# Substitutions in a nanobody designed against a DUF3168 protein

The target was a DUF3168 domain-containing protein from Eggerthellaceae, possibly a single domain of it.

Target sequence: MDARELRRLLLETGMEVHYGHFTGDHPMPYLTYREVGTRDMSADNRALVRTRRWDIDLYTRGKQPEASAKVEALLDAHGIRFSATEYEAADGAFLQTVYEVRLMA

Starting nanobody, numbered sequentially: QVQLVESGGGLVQAGGSLRLSCAVSGRTLDNYDVGWFRQAPGKEREFVATIEWGLGDTLYADSVKGRFTISRDTAKNMVFLQMNSLKIEDTALYYCAVIRGIAIRGGKVTVSYVYWGQGTQVTVSS

Folding the sequences together gives this model.
């Protein structure tokens, strides 16, 4: 799955979807996705198996279980394993849920 | 335990330059931004600059763009802020921060952060 396929997939949530990290002022909820720049090295002295790490960030005003459920259901439906971590903005302006995924290149 | 240690602050004349450093220990930074914020006396802490650790993408406050440059040394887990053409209004306590998310709300940059440093003072005199 490549970046264009991932974007197409995320758009099925009905939210705005933006590539990158610094994407501007958007109405919440919205999604960002980006490739994480550091790749894992291979194990066992063999050639590295090519995977790409991606972060899918969900930005919401406060906790919005319906928004996170849409993202998680979409990832589950496509067999994409993820780990999720929530971060709160210091001033309470937003809640960020980060979905870390690995995709074959 | 994560520590952020800022250094390089001091007294400088307007038009001068300083370079701030931030050493981060106790955490890998692959999924994070590291940035600089500042707080002048009687003002709220404001965003200055940030760099995405993985890909090196940068974001600057309008007030410093073109004068300040953020950079990183991934091998040493260090972030730098090169401050040129300093103005009196750049006088502030400068904080390093490890940041997980960034959003713009009503024209204001707002962050989710994980750790703050203690700050280093920059004083610009005429």
């Amino acid at each position: 799955m490549d970046a264009r396929e991932l974007r197409r997939l995320l758009l099925e949530t009905g939210m705005e979807v933006h590539y990158g990290h610094f994407t501007g002022d958007h109405p919440m909820p919205y999604l960002t996705y980006r490739e994480v720049g550091t790749r894992d090295m291979s194990a066992d002295n063999r050639a590295l198996v090519r995977t790409r790490r991606w972060d899918i960030d969900l930005y919401t005003r406060g906790k919005q279980p319906e928004a996170s459920a849409k993202v998680e259901a979409l990832l589950d439906a496509h067999g994409i394993r993820f780990s999720a971590t929530e971060y709160e903005a210091a001033d309470g302006a937003f809640l960020q849920t980060v979905y870390e995924v690995r995709l074959m290149a | 335990q994560v520590q952020l240690v800022e250094s390089g602050g001091g007294l400088v004349q307007a038009g001068g330059s300083l370079r701030l450093s931030c050493a981060v220990s106790g955490r890998t930074l692959d999924n994070y931004d590291v940035g600089w914020f500042r707080q002048a006396p009687g003002k709220e802490r404001e965003f200055v600059a940030t760099i995405e650790w993985g890909l090196g993408d940068t974001l600057y406050a309008d007030s410093v763009k073109g004068r300040f440059t953020i950079s990183r040394d991934t091998a040493k887990n260090m972030v730098f802020l090169q401050m040129n053409s300093l103005k009196i209004e750049d006088t502030a306590l400068y904080y390093c921060a490890v940041i997980r998310g960034i959003a713009i709300r009503g024209g204001k940059v707002t962050v989710s952060y994980v750790y703050w440093g203690q700050g280093t003072q920059v004083t610009v005199s005429s």

All structures and binding effects here were computed rather than measured, and could be mistaken.

## Trial 1: R100→Q and A103→G

R100→Q with A103→G, both in CDR3, was predicted to be unfavorable for binding. R100 had formed a salt bridge with target D55 and lain against Y87 and V98, while A103 had rested on target Y59 and F94. The variant could not be placed reliably, perhaps because it had lost both charge and nonpolar surface. The starting sequence remained the working design.

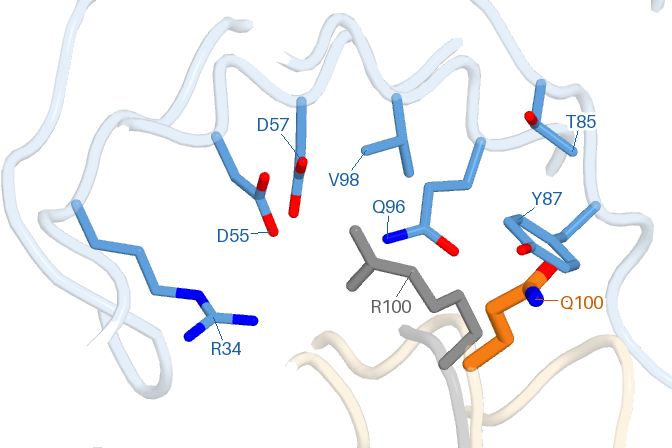
R100→Q laid onto the earlier pose near target D55, Y87 and V98, with the old side chain gray, the new one orange and target residues blue. Dashes in these pictures mark polar contacts in a single prediction; the text follows the consensus of the predictions, so the two can differ.

## Trial 2: E52→Q and Y113→G

Given E52→Q in CDR2 and Y113→G in CDR3, the nanobody was predicted to bind better. Q52 gave up the salt bridge to target R34 but stayed against that residue and hydrogen-bonded to the backbone of E35. G113 lost the tyrosine's contact with target A90 and only grazed Y87 and E88. Elsewhere, binder I104 reached target F22 and binder R105 reached A93, suggesting that CDR3 had settled differently. Neither substitution could be credited alone, and both were carried forward.

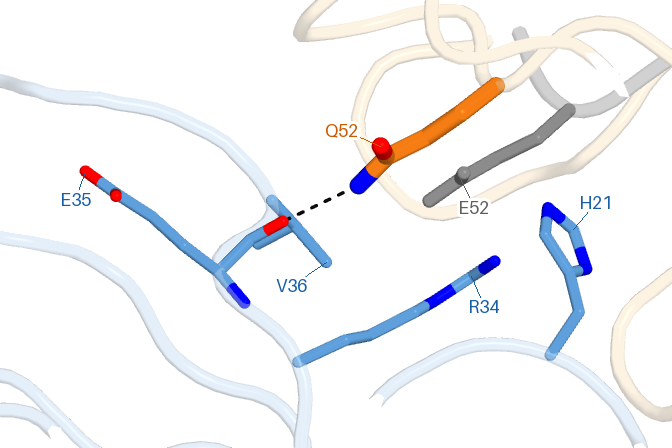
E52→Q beside target R34, E35 and V36.

## Trial 3: G101→E and A103→R

After G101→E and A103→R in CDR3, predicted binding remained comparable. The pose was different, however. G101 had only skimmed target Y59 and Q96, and A103 had sat on Y59 and F94. Now both positions met target V36, with E101 pairing with target R53, and R103 pairing with D55 while uncomfortably near R53. One set of contacts had apparently been traded for another, and neither substitution was kept.

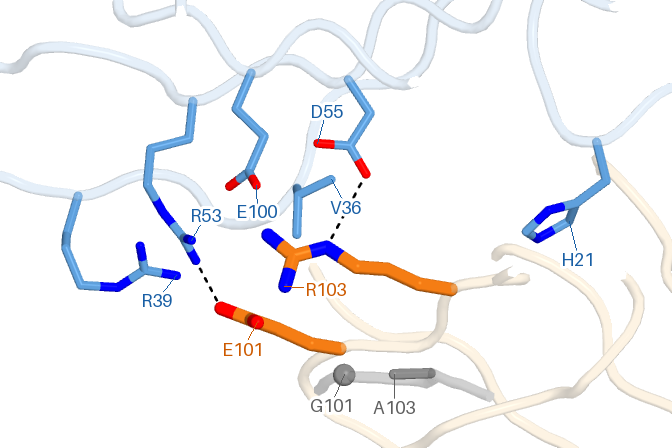
G101→E and A103→R near target V36, R53 and D55, with the old binder laid onto the new pose.

## Trial 4: L59→F, R100→M and I102→R

For L59→F in CDR2 with R100→M and I102→R in CDR3, the computed effect was strongly unfavorable. No dependable pose emerged. L59 had touched target H21 and F22, I102 had touched F22, and R100 had bridged to target D55 and E100. Methionine cannot form those salt bridges, and arginine may have suited the aromatic patch poorly, but the causes could not be separated. All were discarded.

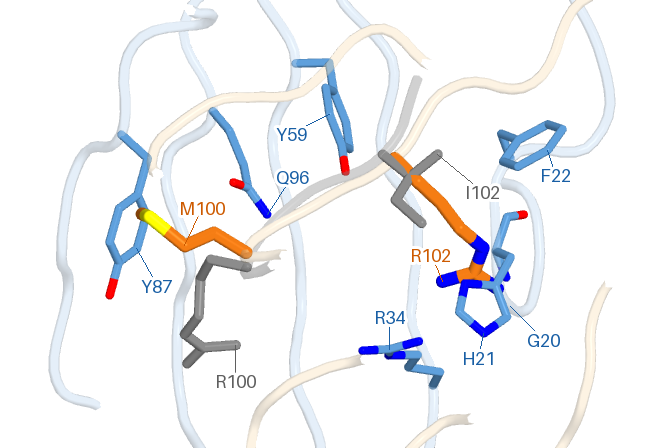
R100→M and I102→R laid onto the earlier pose near target H21, F22, Y59 and Y87.

## Trial 5: G54→H, G101→R and R105→G

With G54→H in CDR2 and G101→R and R105→G in CDR3, the modelled complex seemed just as tightly bound. In a shifted pose, H54 hydrogen-bonded to target E35 and lay along V36 and G37, where glycine had made little contact. R101 settled on target Y87 and V98, while binder R100 lost its hold on D55, Y87 and Q96. G105 shed the arginine's packing with target M28 and A93, but also its proximity to the positive R61. Gains and losses apparently cancelled, and the working design stood.

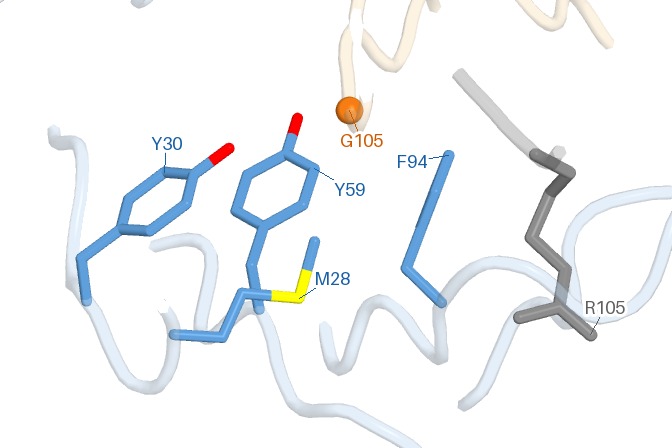
R105→G near target M28, Y30, Y59 and F94, with the old binder laid onto the new pose.

## Trial 6: A103→G, V109→A and T110→I

The CDR3 combination A103→G, V109→A and T110→I was predicted to be unfavorable. G103 no longer rested on target Y59 and F94, and A109 lost the valine's contact with F22, whereas I110 met F94 as threonine had. Binder I104 exchanged packing for backbone hydrogen bonds with target F22 and G24. Reduced cover of the aromatic rings was a plausible cause, and the set was dropped.

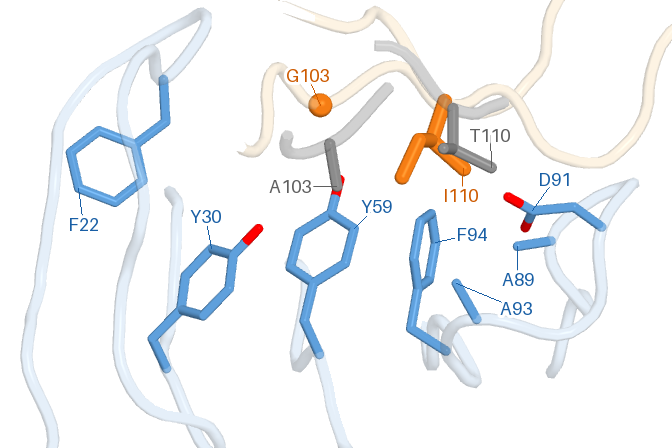
T110→I and A103→G beside target F22, Y59 and F94.

## Trial 7: I102→V

Given I102→V alone, the nanobody was expected to bind no differently. Valine kept the contact with target F22 and the backbone hydrogen bond to Y59, and also touched H21, although binder R105 slipped off target A93. A slightly smaller hydrophobic side chain seemed to serve equally well. The working design kept isoleucine.

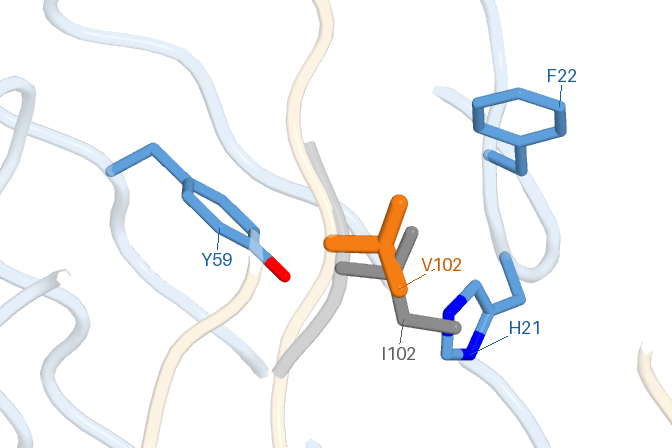
I102→V beside target H21, F22 and Y59.

## Trial 8: R105→V

After R105→V, predicted binding improved. Arginine had lain against target M28 and A93 and hydrogen-bonded to the A93 backbone, but it had also brought a positive charge close to target R61. Valine retained only the packing against A93. Relief of that repulsion, with some nonpolar contact preserved, probably outweighed the losses. V105 joined the working design.

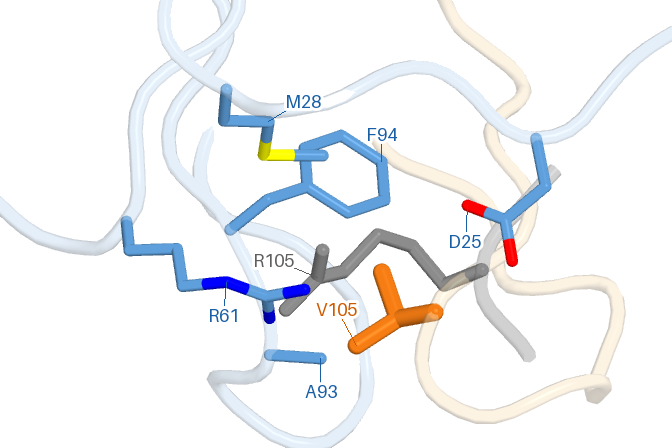
R105→V near target M28, R61 and A93.

## Trial 9: D30→E and I104→Y

For D30→E in CDR1 with I104→Y in CDR3, the computed effect was neutral. E30 preserved the salt bridge to target R53 and added contact with V36. Y104 covered the same target residues as isoleucine, F22, G24 and D25. Each largely repeated its predecessor's job, and neither was retained.

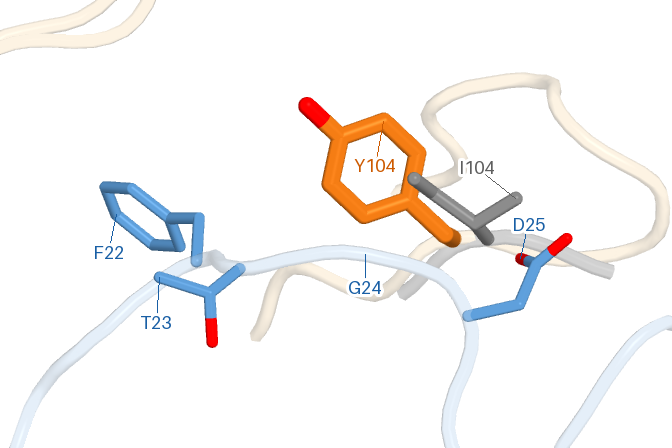
I104→Y against the target loop from F22 to D25.

## Trial 10: G101→F and V105→F

With G101→F and V105→F, the modelled complex seemed far more loosely bound. G101 had made a backbone hydrogen bond to target Q96, but in the shifted pose F101 lay among target E16, V17, H18, F22, H26 and Y30. F105 left target A93, binder D30 lost R53, and binder R100 lost Y87 and Q96. The original arrangement may have had no room for one or both rings. The pair was rejected.

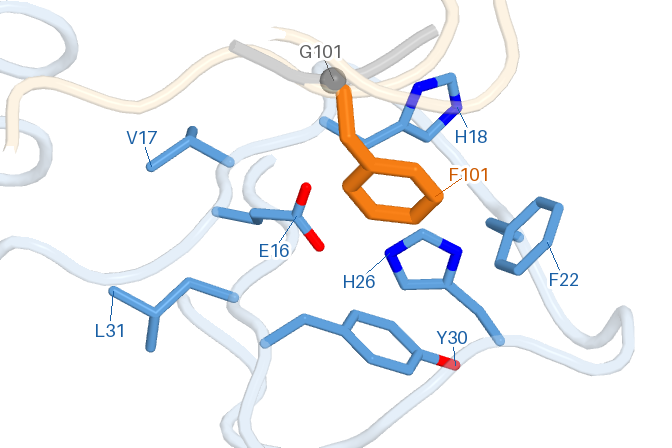
G101→F near target H18, F22, H26 and Y30, with the old binder laid onto the new pose.

## Trial 11: D30→N and V111→A

D30→N with V111→A was predicted to be neutral for binding. N30 lost the salt bridge to target R53 and only brushed G37 through R39. A111 kept the main-chain hydrogen bond to target A90, which needs no particular side chain, and binder G113 gained one to E88. Either that compensated or the salt bridge had mattered little. The working design was unchanged.

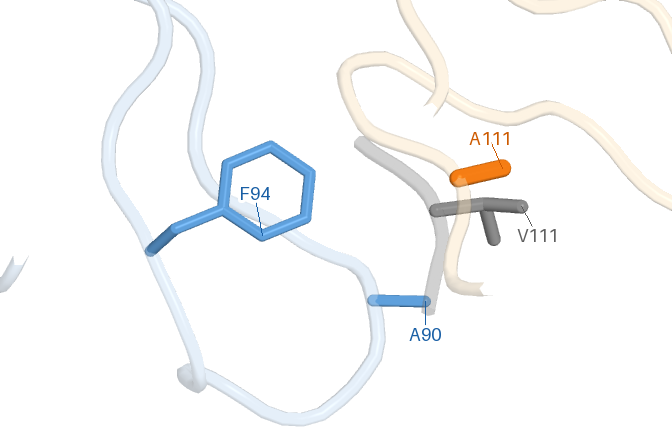
V111→A beside target A90 and F94.

## Trial 12: N31→D and T110→K

Given N31→D in CDR1 and T110→K in CDR3, the nanobody was expected to bind much worse. The variant had no trustworthy placement. N31 had sat loosely near target R34, V36 and D55, and T110 had rested on F94. An acid near D55 or a lysine on that hydrophobic contact could have been responsible, and this trial could not distinguish them. Both were set aside.

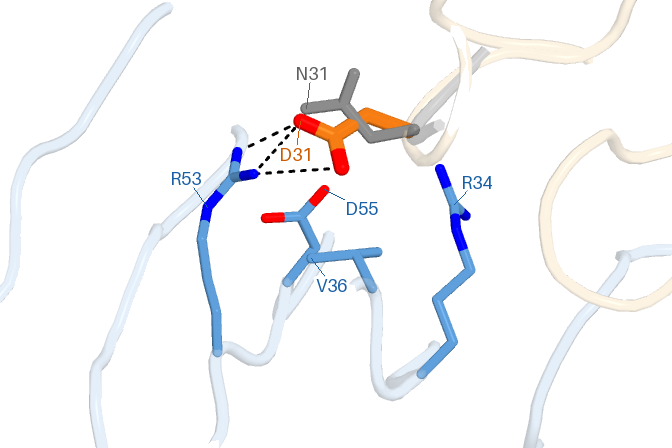
N31→D near target R34, V36, R53 and D55.

## Trial 13: G54→S

After G54→S, predicted binding remained comparable. Glycine had made no persistent contact, whereas serine touched target G37 and hydrogen-bonded to its backbone. Such a bond may only replace one with water, which would explain the lack of benefit. The working design kept glycine.

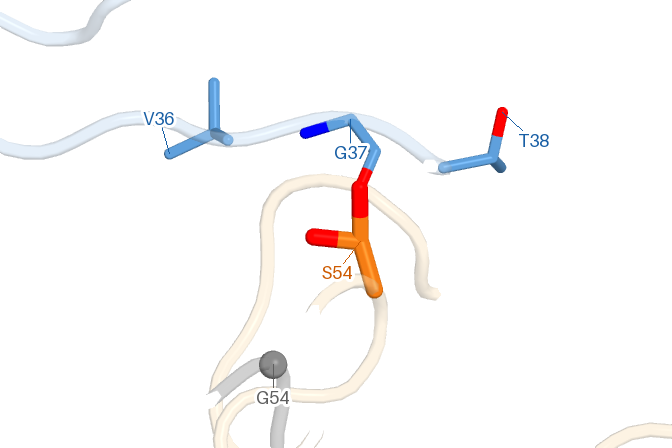
G54→S beside target V36, G37 and T38.

## Trial 14: R100→S, T110→Y and G113→E

For R100→S, T110→Y and G113→E together, the computed effect was strongly unfavorable. The nanobody took a different pose, with S100 hydrogen-bonded to target H18, in place of the arginine's contacts with D55, Y87 and V98. Y110 lost target F94, and E113 merely grazed F22 and D25. Loss of the arginine was a reasonable suspect, though it was not isolated. None was kept.

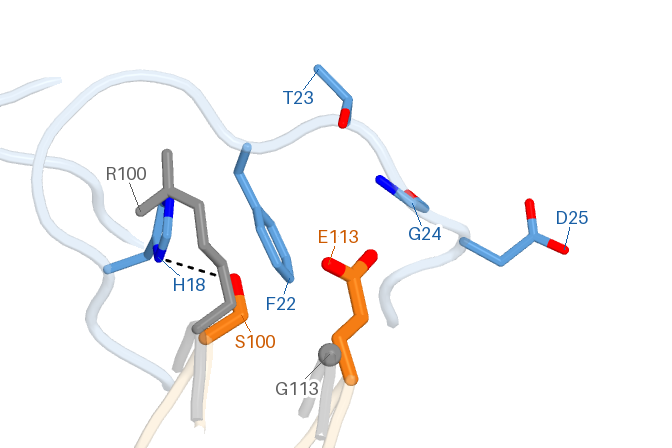
R100→S and G113→E near target H18, F22 and D25, with the old binder laid onto the new pose.

## Trial 15: I104→Y

With I104→Y alone, the modelled complex seemed just as tightly bound. As in trial 9, tyrosine lay over the same target residues as isoleucine, F22, G24 and D25. This loop appeared to accept either bulky side chain, and isoleucine stayed.

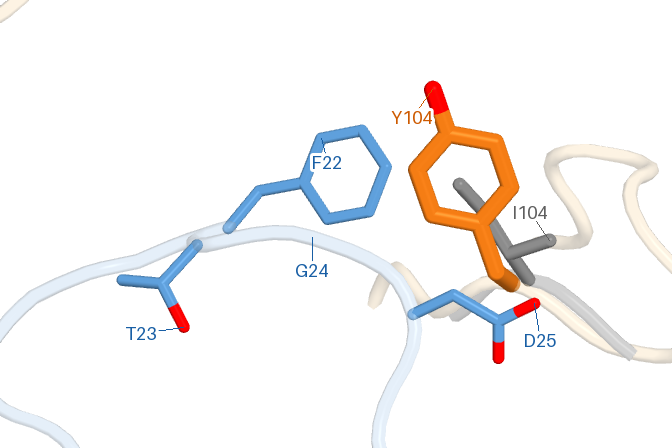
I104→Y alongside target F22, T23, G24 and D25.

## Trial 16: R100→K and G113→A

R100→K with G113→A was predicted to be unfavorable. Despite keeping the charge, K100 left target D55, Y87 and V98 and met H18, F22, D25 and H26 in a different pose. A113 lost even the glycine's faint contact with target Y87 and E88. Arginine's flat guanidinium group may have mattered beyond its charge, although the alanine could also have contributed. Both were discarded.

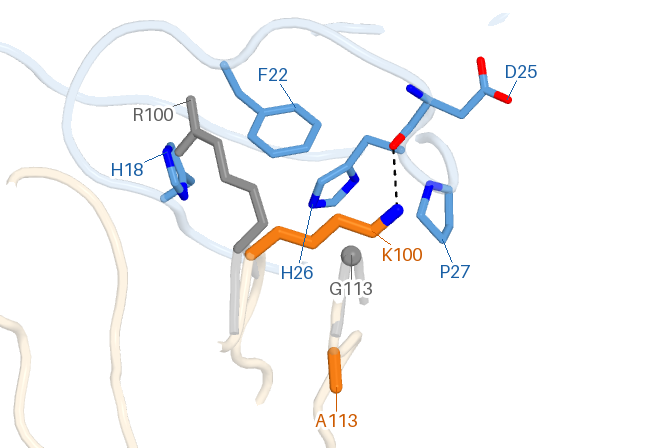
R100→K and G113→A near target H18, F22, D25 and H26, with the old binder laid onto the new pose.

## Trial 17: N31→D, I102→F and I104→Y

Given N31→D, I102→F and I104→Y, the nanobody was predicted to bind better. Where asparagine had made only faint contact, D31 formed a salt bridge with target R53, despite lying near the acidic E100, and binder D30 switched from target R53 to R39. F102 kept the isoleucine's contact with target H21 and its backbone bond to Y59. Y104 extended its coverage to target T23, and the backbones of binder G106 and G107 bonded to D25.

Since I104→Y alone had been neutral, the gain presumably involved the other substitutions or the combination. The tolerance of D31 here also cast suspicion on T110→K in trial 12. All three substitutions were carried forward.

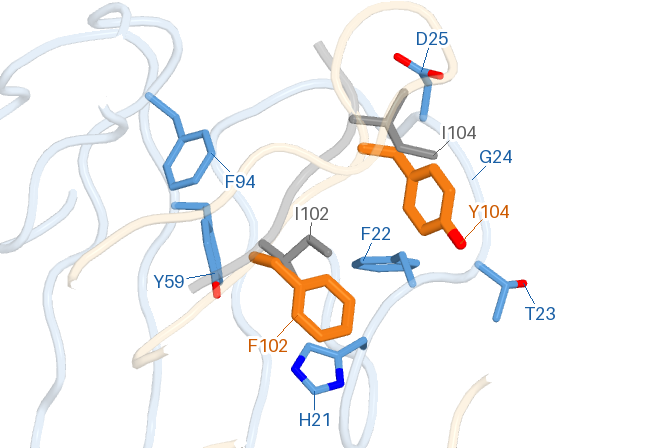
I104→Y and I102→F against target H21 through D25, Y59 and F94.

## The final design

The best design overall came from trial 17 and carried N31→D, E52→Q, I102→F, I104→Y, R105→V and Y113→G. It was predicted to bind far better than the starting nanobody, with a confidently modelled interface.

Final sequence: QVQLVESGGGLVQAGGSLRLSCAVSGRTLDDYDVGWFRQAPGKEREFVATIQWGLGDTLYADSVKGRFTISRDTAKNMVFLQMNSLKIEDTALYYCAVIRGFAYVGGKVTVSGVYWGQGTQVTVSS

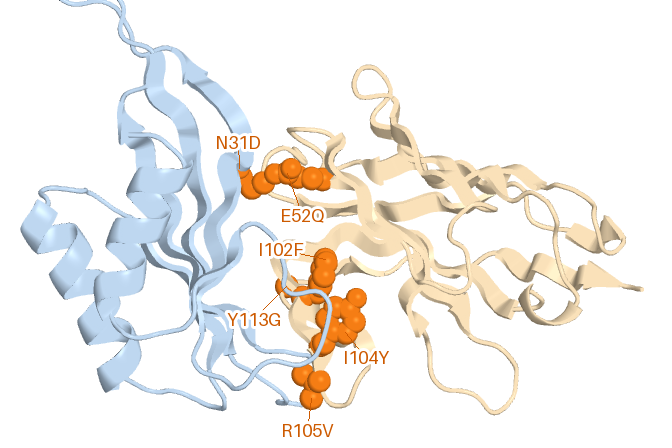
The whole final complex, with the target pale blue, the binder pale orange and the side chains that differ from the start as orange spheres.

## What this target wants from a binder

The predictions favored an interface carried mainly by CDR3. Binder R100 paired with target D55 and lay against Y87 and V98, and every variant replacing it fared worse, though always alongside other substitutions. Binder positions 102 and 104 suited hydrophobic or aromatic side chains against the target's H21–D25 loop. Around target Y59, A93 and F94, the preferred residues were compact and uncharged: binder A103, V105, T110 and S112, the last also hydrogen-bonding to target Q96.

In CDR1, the final model placed acidic D30, D31 and D33 opposite target R39, R53 and R34, respectively. In CDR2, neutral Q52 bonded to the backbone of target E35.

The predictions argued against a positive charge at binder 105, near target R61. Less certainly, because these were tested only in combinations, they disfavored glycine at 103, lysine or tyrosine at 110, and phenylalanine at both 101 and 105. Extra contact alone, as with serine at binder 54, did not ensure better predicted binding.